Scientist: A tryptophan stands out at this site, in a loop between a tyrosine and an arginine. The target is probable maleylacetoacetate isomerase 2 from Drosophila melanogaster.

Its sequence is: MSTNLCPNASSSDIQPILYSYWRSSCSWRVRIAMNLKEIPYDIKPISLIKSGGEQHCNEYREVNPMEQVPALQIDGHTLIESVAIMHYLEETRPQRPLLPQDVHKRAKVREIVEIICSGIQPLQNLIVLIHVGEEKKKEWAQHWITRGFRAVEKALSTSAGKYCVGDEISMADCCLVPQVFNARRFHVDLRPYPIILRIDRELESNPAFRAAHPSNQPDCPPELPNK

The starting minibinder, of 73 residues, is: MKSFKEIMREFAESVFKAGLDKKDIKKLYEKAKKEAIENGASEEELRTLQVVYQFLDFEGDMFILKEVLNQFA

A model of the two together, with the target as the first chain:
């Protein structure tokens, strides 16, 4: 029996919708992953600035009770948490894999993903920076990024080929590039992390990564003159 | 009595004129906050100002500033 269903099947009528903020690193991870897998999708912008953060409104709380982006409407479901979303995509769209077949390489990819997504990025969320306070927020962000990047750089010293784990792009690369951007925003000195910097530069020209870049998103405004 | 929208627009325009200098942004924020409180801003409005300030201070560039100005133009 063909996987092409009866004419009344409607899955092709509903393109995935990614709830995204153009500058959000977590939204950026999912944009990269979907681009690499060549999954077409629509962006539904959620401004993290407008109205004190549109992610906090009643309508969006129904989409994501964590009141965060990203959220992905796909296959008749609404998914939240960028890493969970990427694993769902891996399990349902395996044609362009983001996890290596070798179990030990898969574990290494997951280690790097977890260092970034559990050990670095959440500590720079706006809610945390507000709680830490004005006097400490910059040092706080720099401390945790530096600590985490030291660990990532060490892991990469044994895992890296062209990319984070060997010569194939993985979920680790999808998480690394947005984190490097955040590190620059917090003025972290990246010179101690030459492998991180090399991989970030290598991926810069990749079409999937370029299209996912914040400046190429529909909700990115034009840059003001006279900066 | 000055509206919150007007306070936010003036804040964003002042940040633009100051060229996104971090010391100036903090001073301008504190001035806007004081004015917002004096003009009866709600908790939600004060949170909105705080969020805008944090994005300008943390991620501030001419892209973010344009986004802010568009909201309160």
């Amino acid at each position: 029996m063909s996987t092409n269903l009866c004419p009344n099947a409607s899955s092709s009528d509903i393109q995935p919708i990614l709830y995204s903020y153009w500058r959000s690193s977590c939204s950026w991870r999912v944009r990269i992953a979907m681009n690499l897998k060549e999954i077409p999708y629509d962006i539904k912008p959620i401004s993290l600035i407008k109205s004190g953060g549109e992610q906090h409104c009643n309508e969006y709380r129904e989409v994501n009770p964590m009141e965060q982006v990203p959220a992905l409407q796909i296959d008749g479901h609404t998914l939240i948490e960028s890493v969970a979303i990427m694993h769902y995509l891996e399990e349902t769209r395996p044609q362009r894999p983001l996890l290596p077949q070798d179990v030990h390489k898969r574990a290494k990819v997951r280690e790097i993903v977890e260092i970034i997504c559990s050990g670095i990025q959440p500590l720079q969320n706006l809610i945390v920076l507000i709680h830490v306070g004005e006097e400490k927020k910059k040092e706080w962000a720099q401390h945790w990024i530096t600590r985490g990047f030291r660990a990532v750089e060490k892991a990469l010293s044994t895992s890296a080929g062209k990319y984070c784990v060997g010569d194939e792009i993985s979920m680790a690369d999808c998480c690394l590039v947005p984190q490097v951007f955040n590190a620059r925003r917090f003025h972290v000195d990246l010179r101690p992390y030459p492998i991180i910097l090399r991989i970030d530069r290598e991926l810069e020209s990749n079409p999937a990564f370029r299209a996912a870049h914040p400046s190429n998103q529909p909700d990115c405004p034009p840059e003001l003159p006279n900066k | 009595m000055k509206s919150f929208k007007e306070i936010m627009r003036e804040f964003a325009e002042s940040v633009f004129k100051a060229g996104l200098d971090k010391k100036d942004i903090k001073k301008l924020y504190e001035k806007a906050k004081k004015e917002a409180i004096e003009n009866g801003a709600s908790e939600e409005e004060l949170r909105t100002l705080q969020v805008v300030y944090q994005f300008l201070d943390f991620e501030g560039d001419m892209f973010i500033l344009k986004e802010v100005l568009n909201q309160f133009a």

How do they meet?

Colleague: Mainly through the binder's third and fourth helices, which face the target's Trp22 loop and the loops and helices around it. All structures and binding outcomes here are computed, not measured. Each mutant is built on and compared with the best design so far, the incumbent.

Scientist: What happens with Gln54Asn + Phe55His + Met62Glu + Phe63Leu in the binder?

Colleague: It ranks far lower than the start, with no reliable placement on the target. Originally, binder Phe55 rests on target Leu48 and Ile49, Met62 on Glu223 and Leu224, and Phe63 on Trp22, while Gln54 hydrogen-bonds to Glu134 and Lys137. Smaller or more polar side chains may loosen all of these.

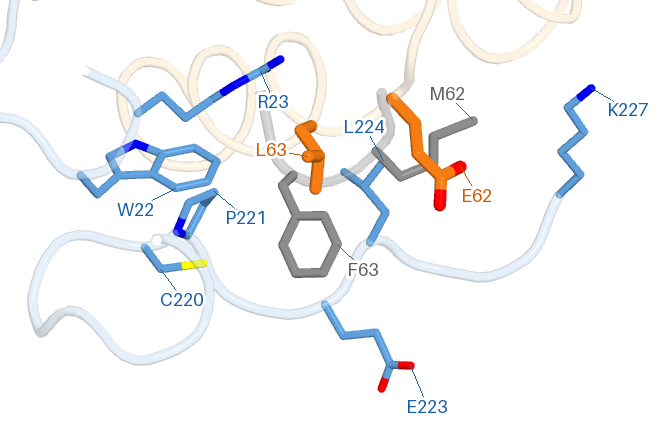
Phe63Leu and Met62Glu near target Trp22, Pro221 and Leu224, with old side chains gray, new ones orange and target residues blue. The close-ups each come from a single predicted structure, whose polar contacts are dashed; the description keeps to bonds found in a majority of the models.

Scientist: And Thr48Trp + Tyr53Arg + Lys66Tyr + Val68Leu?

Colleague: A much poorer predicted binder, with an uncertain pose. Binder Thr48 hydrogen-bonds to the backbone of target Gly52, and Lys66 lies against Pro221 and Leu224. Large rings might crowd those loops, but no single change can be blamed.

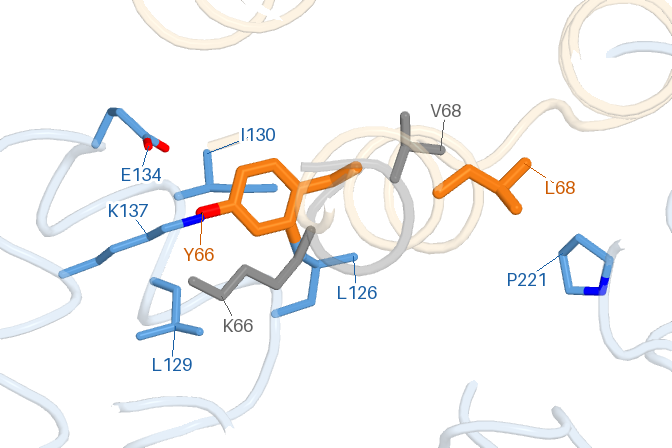
Lys66Tyr and Val68Leu, with the old binder laid onto the new pose, and target Leu126, Ile130, Glu134 and Pro221.

Scientist: How about Phe58Ile + Glu59Trp + Asp61Arg + Glu67Val?

Colleague: That ranks far lower too, and cannot be placed with confidence. Binder Glu59 and Asp61 form salt bridges with target Arg23, and Glu67 hydrogen-bonds to Tyr21, Trp22 and Ser47. The mutant removes all three acids and adds an arginine that target Arg23 and Arg185 would probably repel.

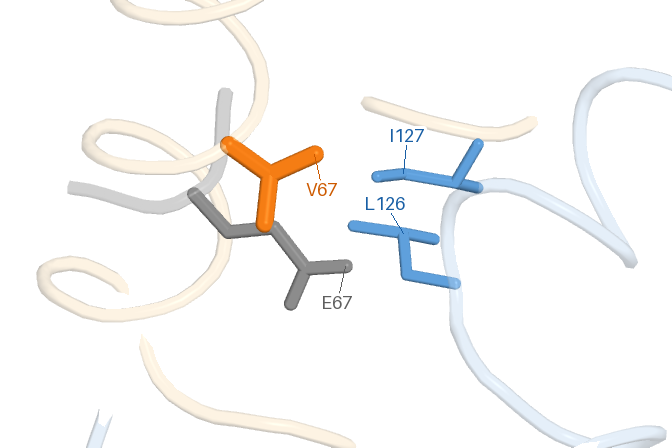
Glu67Val, with the old binder laid onto the new pose, and target Leu126 and Ile127.

Scientist: What does Phe63Glu + Lys66Arg do?

Colleague: It ranks about level, so the start remains the incumbent. On helix 4, position 63 trades broad packing on target Trp22 and Cys220 through Glu223 for contact with Arg23. Binder Arg66 adds a salt bridge to target Glu223 and hydrogen bonds to the backbones of Pro221 and Pro222. Gains and losses may cancel.

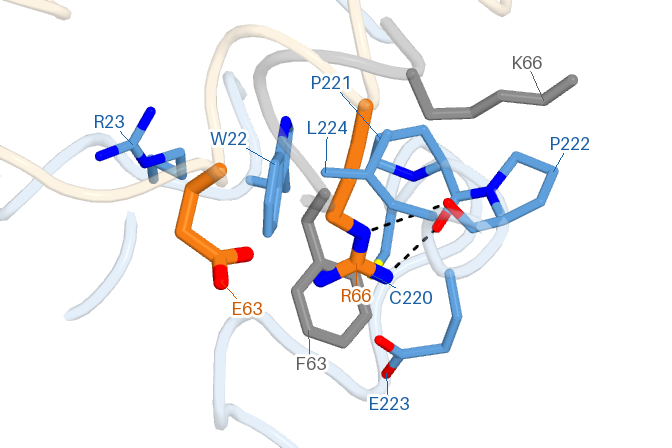
Lys66Arg and Phe63Glu with target Trp22, Arg23 and Cys220 through Leu224.

Scientist: And Gln50Val + Val51Ser + Phe63Leu + Gln71Val?

Colleague: It ranks far lower, without a dependable pose. In the incumbent, Gln50 touches target Ile130, Val51 touches Leu126, Phe63 covers Trp22 and Gln71 reaches Ile49 and Lys50. Every replacement is smaller, so lost packing is a plausible cause.

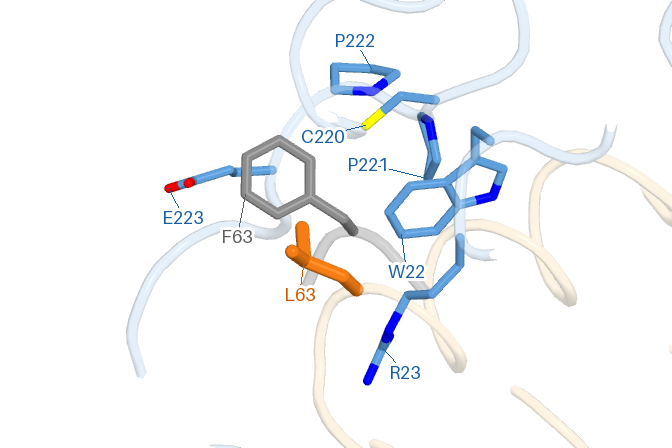
Phe63Leu with target Trp22, Arg23 and Cys220 through Glu223.

Scientist: What about Lys22Glu + Lys66Arg?

Colleague: This is a far poorer predicted binder, and its position is unresolved. Binder Lys22, on helix 2, only grazes target His187, and arginine at 66 is tolerated alongside Phe63Glu. The contacts don't explain the drop.

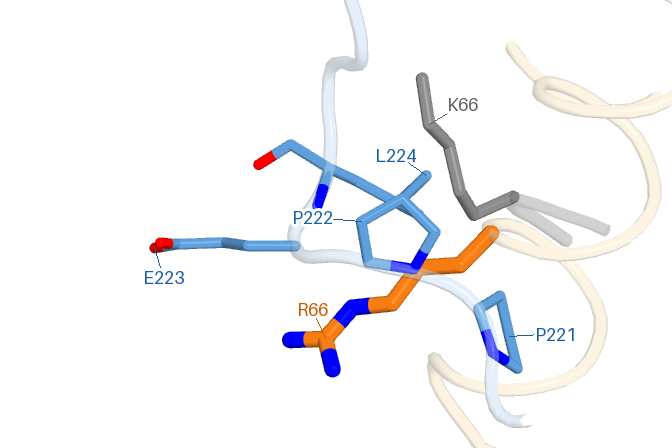
Lys66Arg with target Pro221, Pro222, Glu223 and Leu224.

Scientist: How does Thr48Ile + Asp57Met + Phe63Glu + Lys66Arg fare?

Colleague: It ranks slightly higher, and all four changes carry forward. Binder Glu63 lies on target Trp22 and pairs with Arg23, while Arg66 pairs with Glu223. On helix 3, Met57 gives up the aspartate's salt bridge to target Lys137 but packs against Glu134, no longer placing like charges together. Ile48 still touches target Ser51 but lacks the threonine's hydrogen bond. Since the helix 4 pair alone ranks level, relief of that repulsion may contribute, though Met57 isn't separated from Ile48.

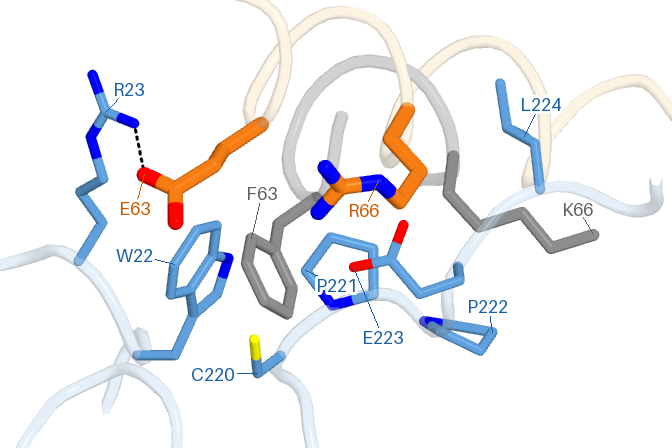
Phe63Glu and Lys66Arg with target Trp22, Arg23, Pro221 and Glu223.

Scientist: From there, Leu49Ala + Val52Asn + Gln54Glu + Met62Glu?

Colleague: A slightly better predicted binder, and the new incumbent. Binder positions 49 and 62 have no lasting target contact in either design, 52 still brushes target Ile49, and 54 still rests on Ile130. Binder Arg66 even loses its salt bridge, so the contacts offer no clear reason for the gain.

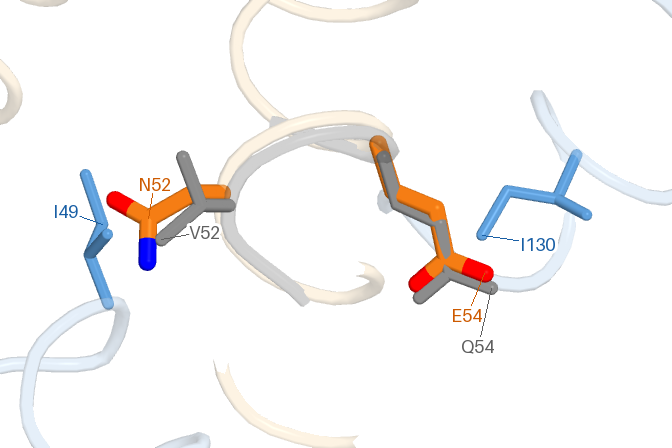
Gln54Glu and Val52Asn with target Ile49 and Ile130.

Scientist: What comes of Phe58Ile + Glu67Gln?

Colleague: It ranks far lower. Binder Phe58 spans target Leu126, Leu129, Ile130, Gly133 and Glu134, and isoleucine loses the last three. Gln67 keeps the glutamate's hydrogen-bond partners. That suggests this largely nonpolar patch needs a broad ring, although losing the charge at 67 could matter too.

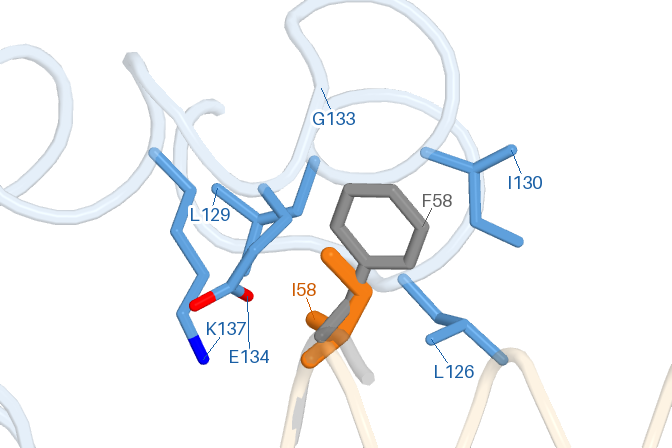
Phe58Ile with target Leu126, Leu129, Ile130, Gly133, Glu134 and Lys137.

Scientist: And Asn70Leu alone?

Colleague: The mutant ranks far lower, with no trustworthy pose. Binder Asn70, on helix 4, sits against target Pro222. Leucine would ordinarily suit a proline ring, so that contact leaves the result unexplained.

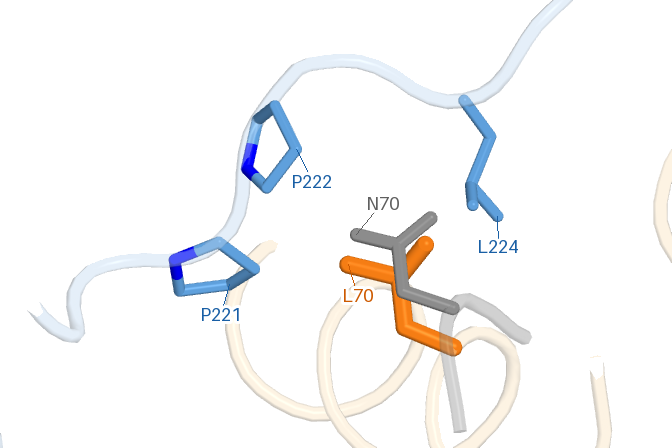
Asn70Leu with target Pro221, Pro222 and Leu224.

Scientist: How about Phe55Met + Glu63Gln + Ile64Gln + Gln71Trp?

Colleague: A much poorer predicted binder, again with no settled placement. Binder Phe55 covers target Leu48, Ile49 and Leu126, and Ile64 lies against Arg23 and Ile49. Losing the ring and making 64 polar may weaken that hydrophobic cluster. Gln63 also cannot keep the salt bridge to target Arg23, and Trp71 adds bulk where glutamine meets Lys50.

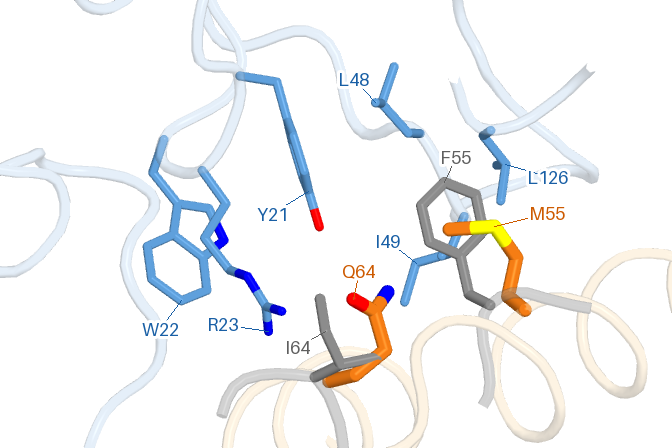
Phe55Met and Ile64Gln with target Arg23, Leu48, Ile49 and Leu126.

Scientist: And Phe58Tyr + Glu59Arg + Glu63Phe + Arg66Leu?

Colleague: It probably ranks lower, so the incumbent stays. Binder Tyr58 retains the ring's packing, and Leu66 still meets target Pro221 and Leu224. But Arg59 puts a positive charge near target Arg185, and Phe63 trades the Arg23 salt bridge for more packing. A poorer charge match could account for a decline.

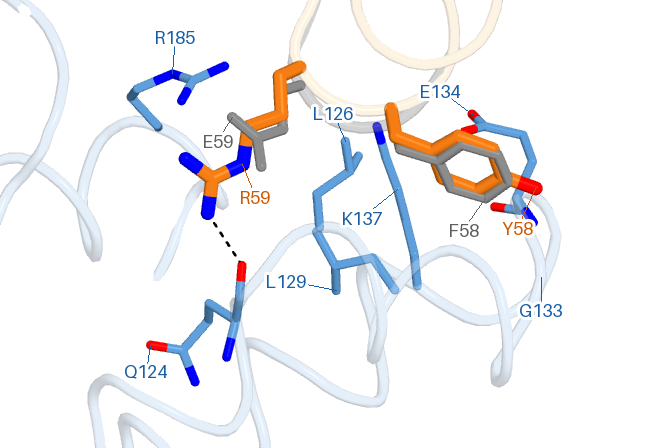
Phe58Tyr and Glu59Arg with target Gln124, Leu126, Glu134 and Arg185.

Scientist: What of Ser14Glu + Glu63Gly + Ile64Leu + Gln71Glu?

Colleague: That ranks lower. Binder Glu14 has no stable target contact, Leu64 keeps the isoleucine's partners, and Glu71 still meets target Lys50. Gly63 hardly reaches target Trp22 and loses the Arg23 salt bridge. Glycine also tends to destabilize helices, making it the likeliest cause, though it isn't isolated.

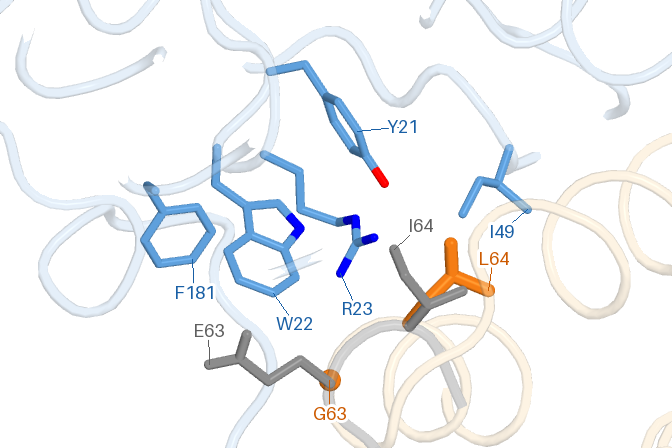
Ile64Leu and Glu63Gly with target Tyr21, Trp22, Arg23 and Ile49.

Scientist: And Glu54Met by itself?

Colleague: The ranking is essentially unchanged, and Glu54 stays. Either side chain lies against target Ile130, which suggests that this contact depends more on a stretch of carbon chain than on charge.

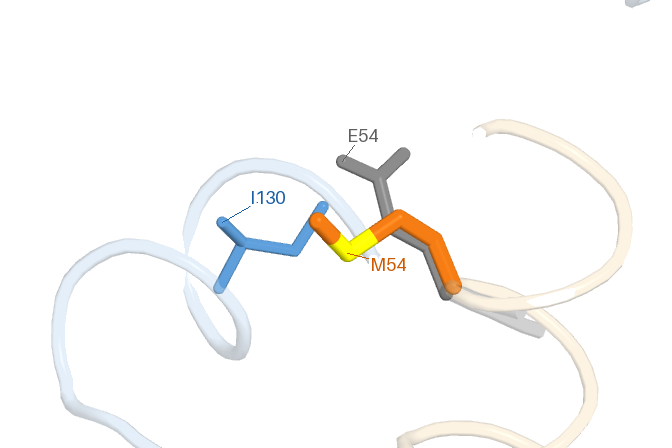
Glu54Met with target Ile130.

Scientist: What does Lys22Glu + Asp24Met give?

Colleague: A slightly better predicted binder, so both are kept. Binder Lys22 sits near the like-charged target Lys137, whereas Glu22 forms a salt bridge with it. Binder Lys26 and Tyr53 also gain polar contacts with target Glu134. Met24 has no persistent contact, so the charge reversal is the more plausible contributor. Lys22Glu also appears in an earlier mutant that ranks far lower, so its value may depend on its surroundings.

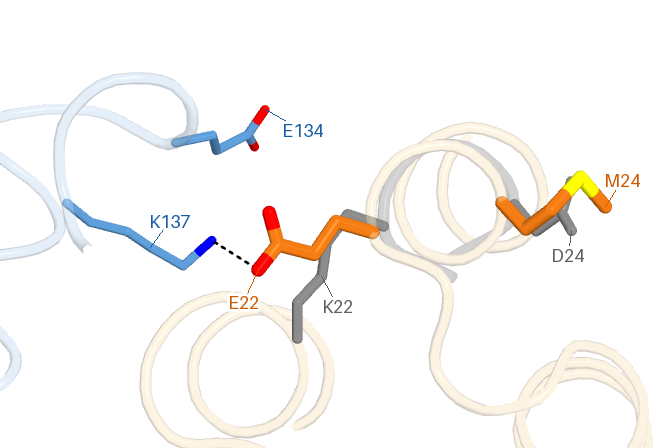
Lys22Glu and Asp24Met with target Glu134 and Lys137.

Scientist: And Asn70Leu on this incumbent?

Colleague: Here it ranks slightly higher and is kept. Asn70 only skims target Pro222 in this design, while leucine packs against both Pro221 and Pro222, a reasonable nonpolar match. Yet the same change ranks far lower without Lys22Glu + Asp24Met. Those changes may alter how the binder sits, but the contacts don't establish why the outcome reverses.

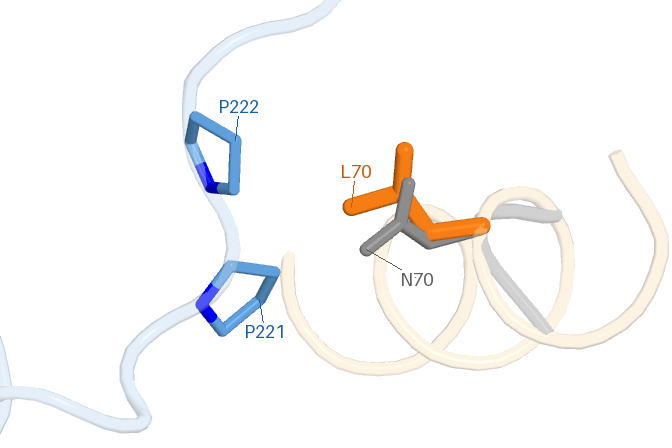
Asn70Leu with target Pro221 and Pro222.

Scientist: How about Ile48Leu + Asp61His?

Colleague: It ranks far lower. Binder Leu48 touches target Ser51 just as isoleucine does. In the loop between helices 3 and 4, however, His61 loses the aspartate's salt bridge to target Arg23 and finds no steady partner. That loss is the likelier cause, though the changes come together.

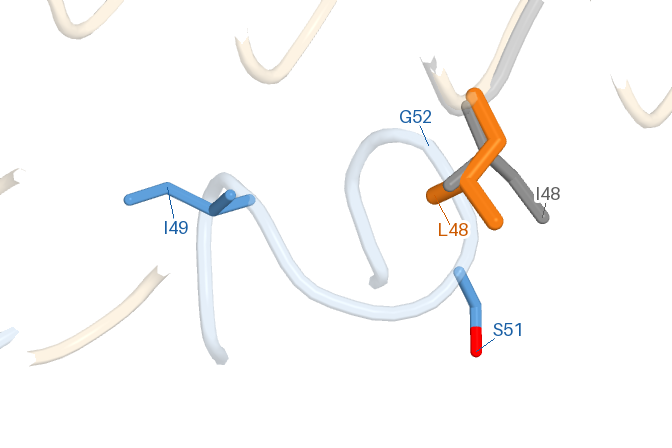
Ile48Leu with target Ile49, Ser51 and Gly52.

Scientist: Which design is best overall?

Colleague: The one carrying Lys22Glu + Asp24Met + Thr48Ile + Leu49Ala + Val52Asn + Gln54Glu + Asp57Met + Met62Glu + Phe63Glu + Lys66Arg + Asn70Leu. Each step is slight, but together they make a far better predicted binder than the start, with a confidently modelled interface.

Its sequence is: MKSFKEIMREFAESVFKAGLDEKMIKKLYEKAKKEAIENGASEEELRIAQVNYEFLMFEGDEEILREVLLQFA

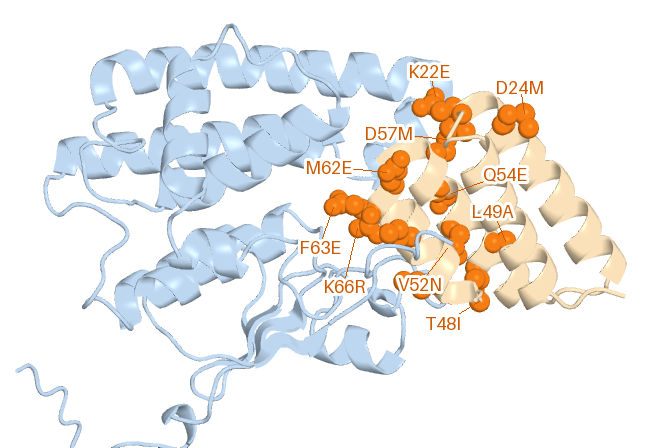
The whole final complex, with the target pale blue, the binder pale orange and side chains that differ from the start as orange spheres.

Scientist: So what does this target want from a binder?

Colleague: The predictions favor acids facing target Arg23 and Arg185, at binder positions 59, 61 and 63, with Glu67 hydrogen-bonding to target Tyr21, Trp22 and Ser47. Beside these they favor hydrophobic cover: Phe55 and Ile64 around target Ile49, and an aromatic ring at 58 across Leu126, Leu129 and Ile130. Most of this is inferred from grouped changes.

At the edges, the preferences depend on context. The best design has Glu22 facing target Lys137, uncharged Met57 beside Glu134, and Arg66 and Leu70 on the loop containing Pro221 and Pro222. Binder position 54 accepts glutamate or methionine.

The predictions argue against mutants that put positive charge at 59 or 61, remove the acid at 61, shrink the rings at 55 or 58, make 64 polar or place glycine at 63.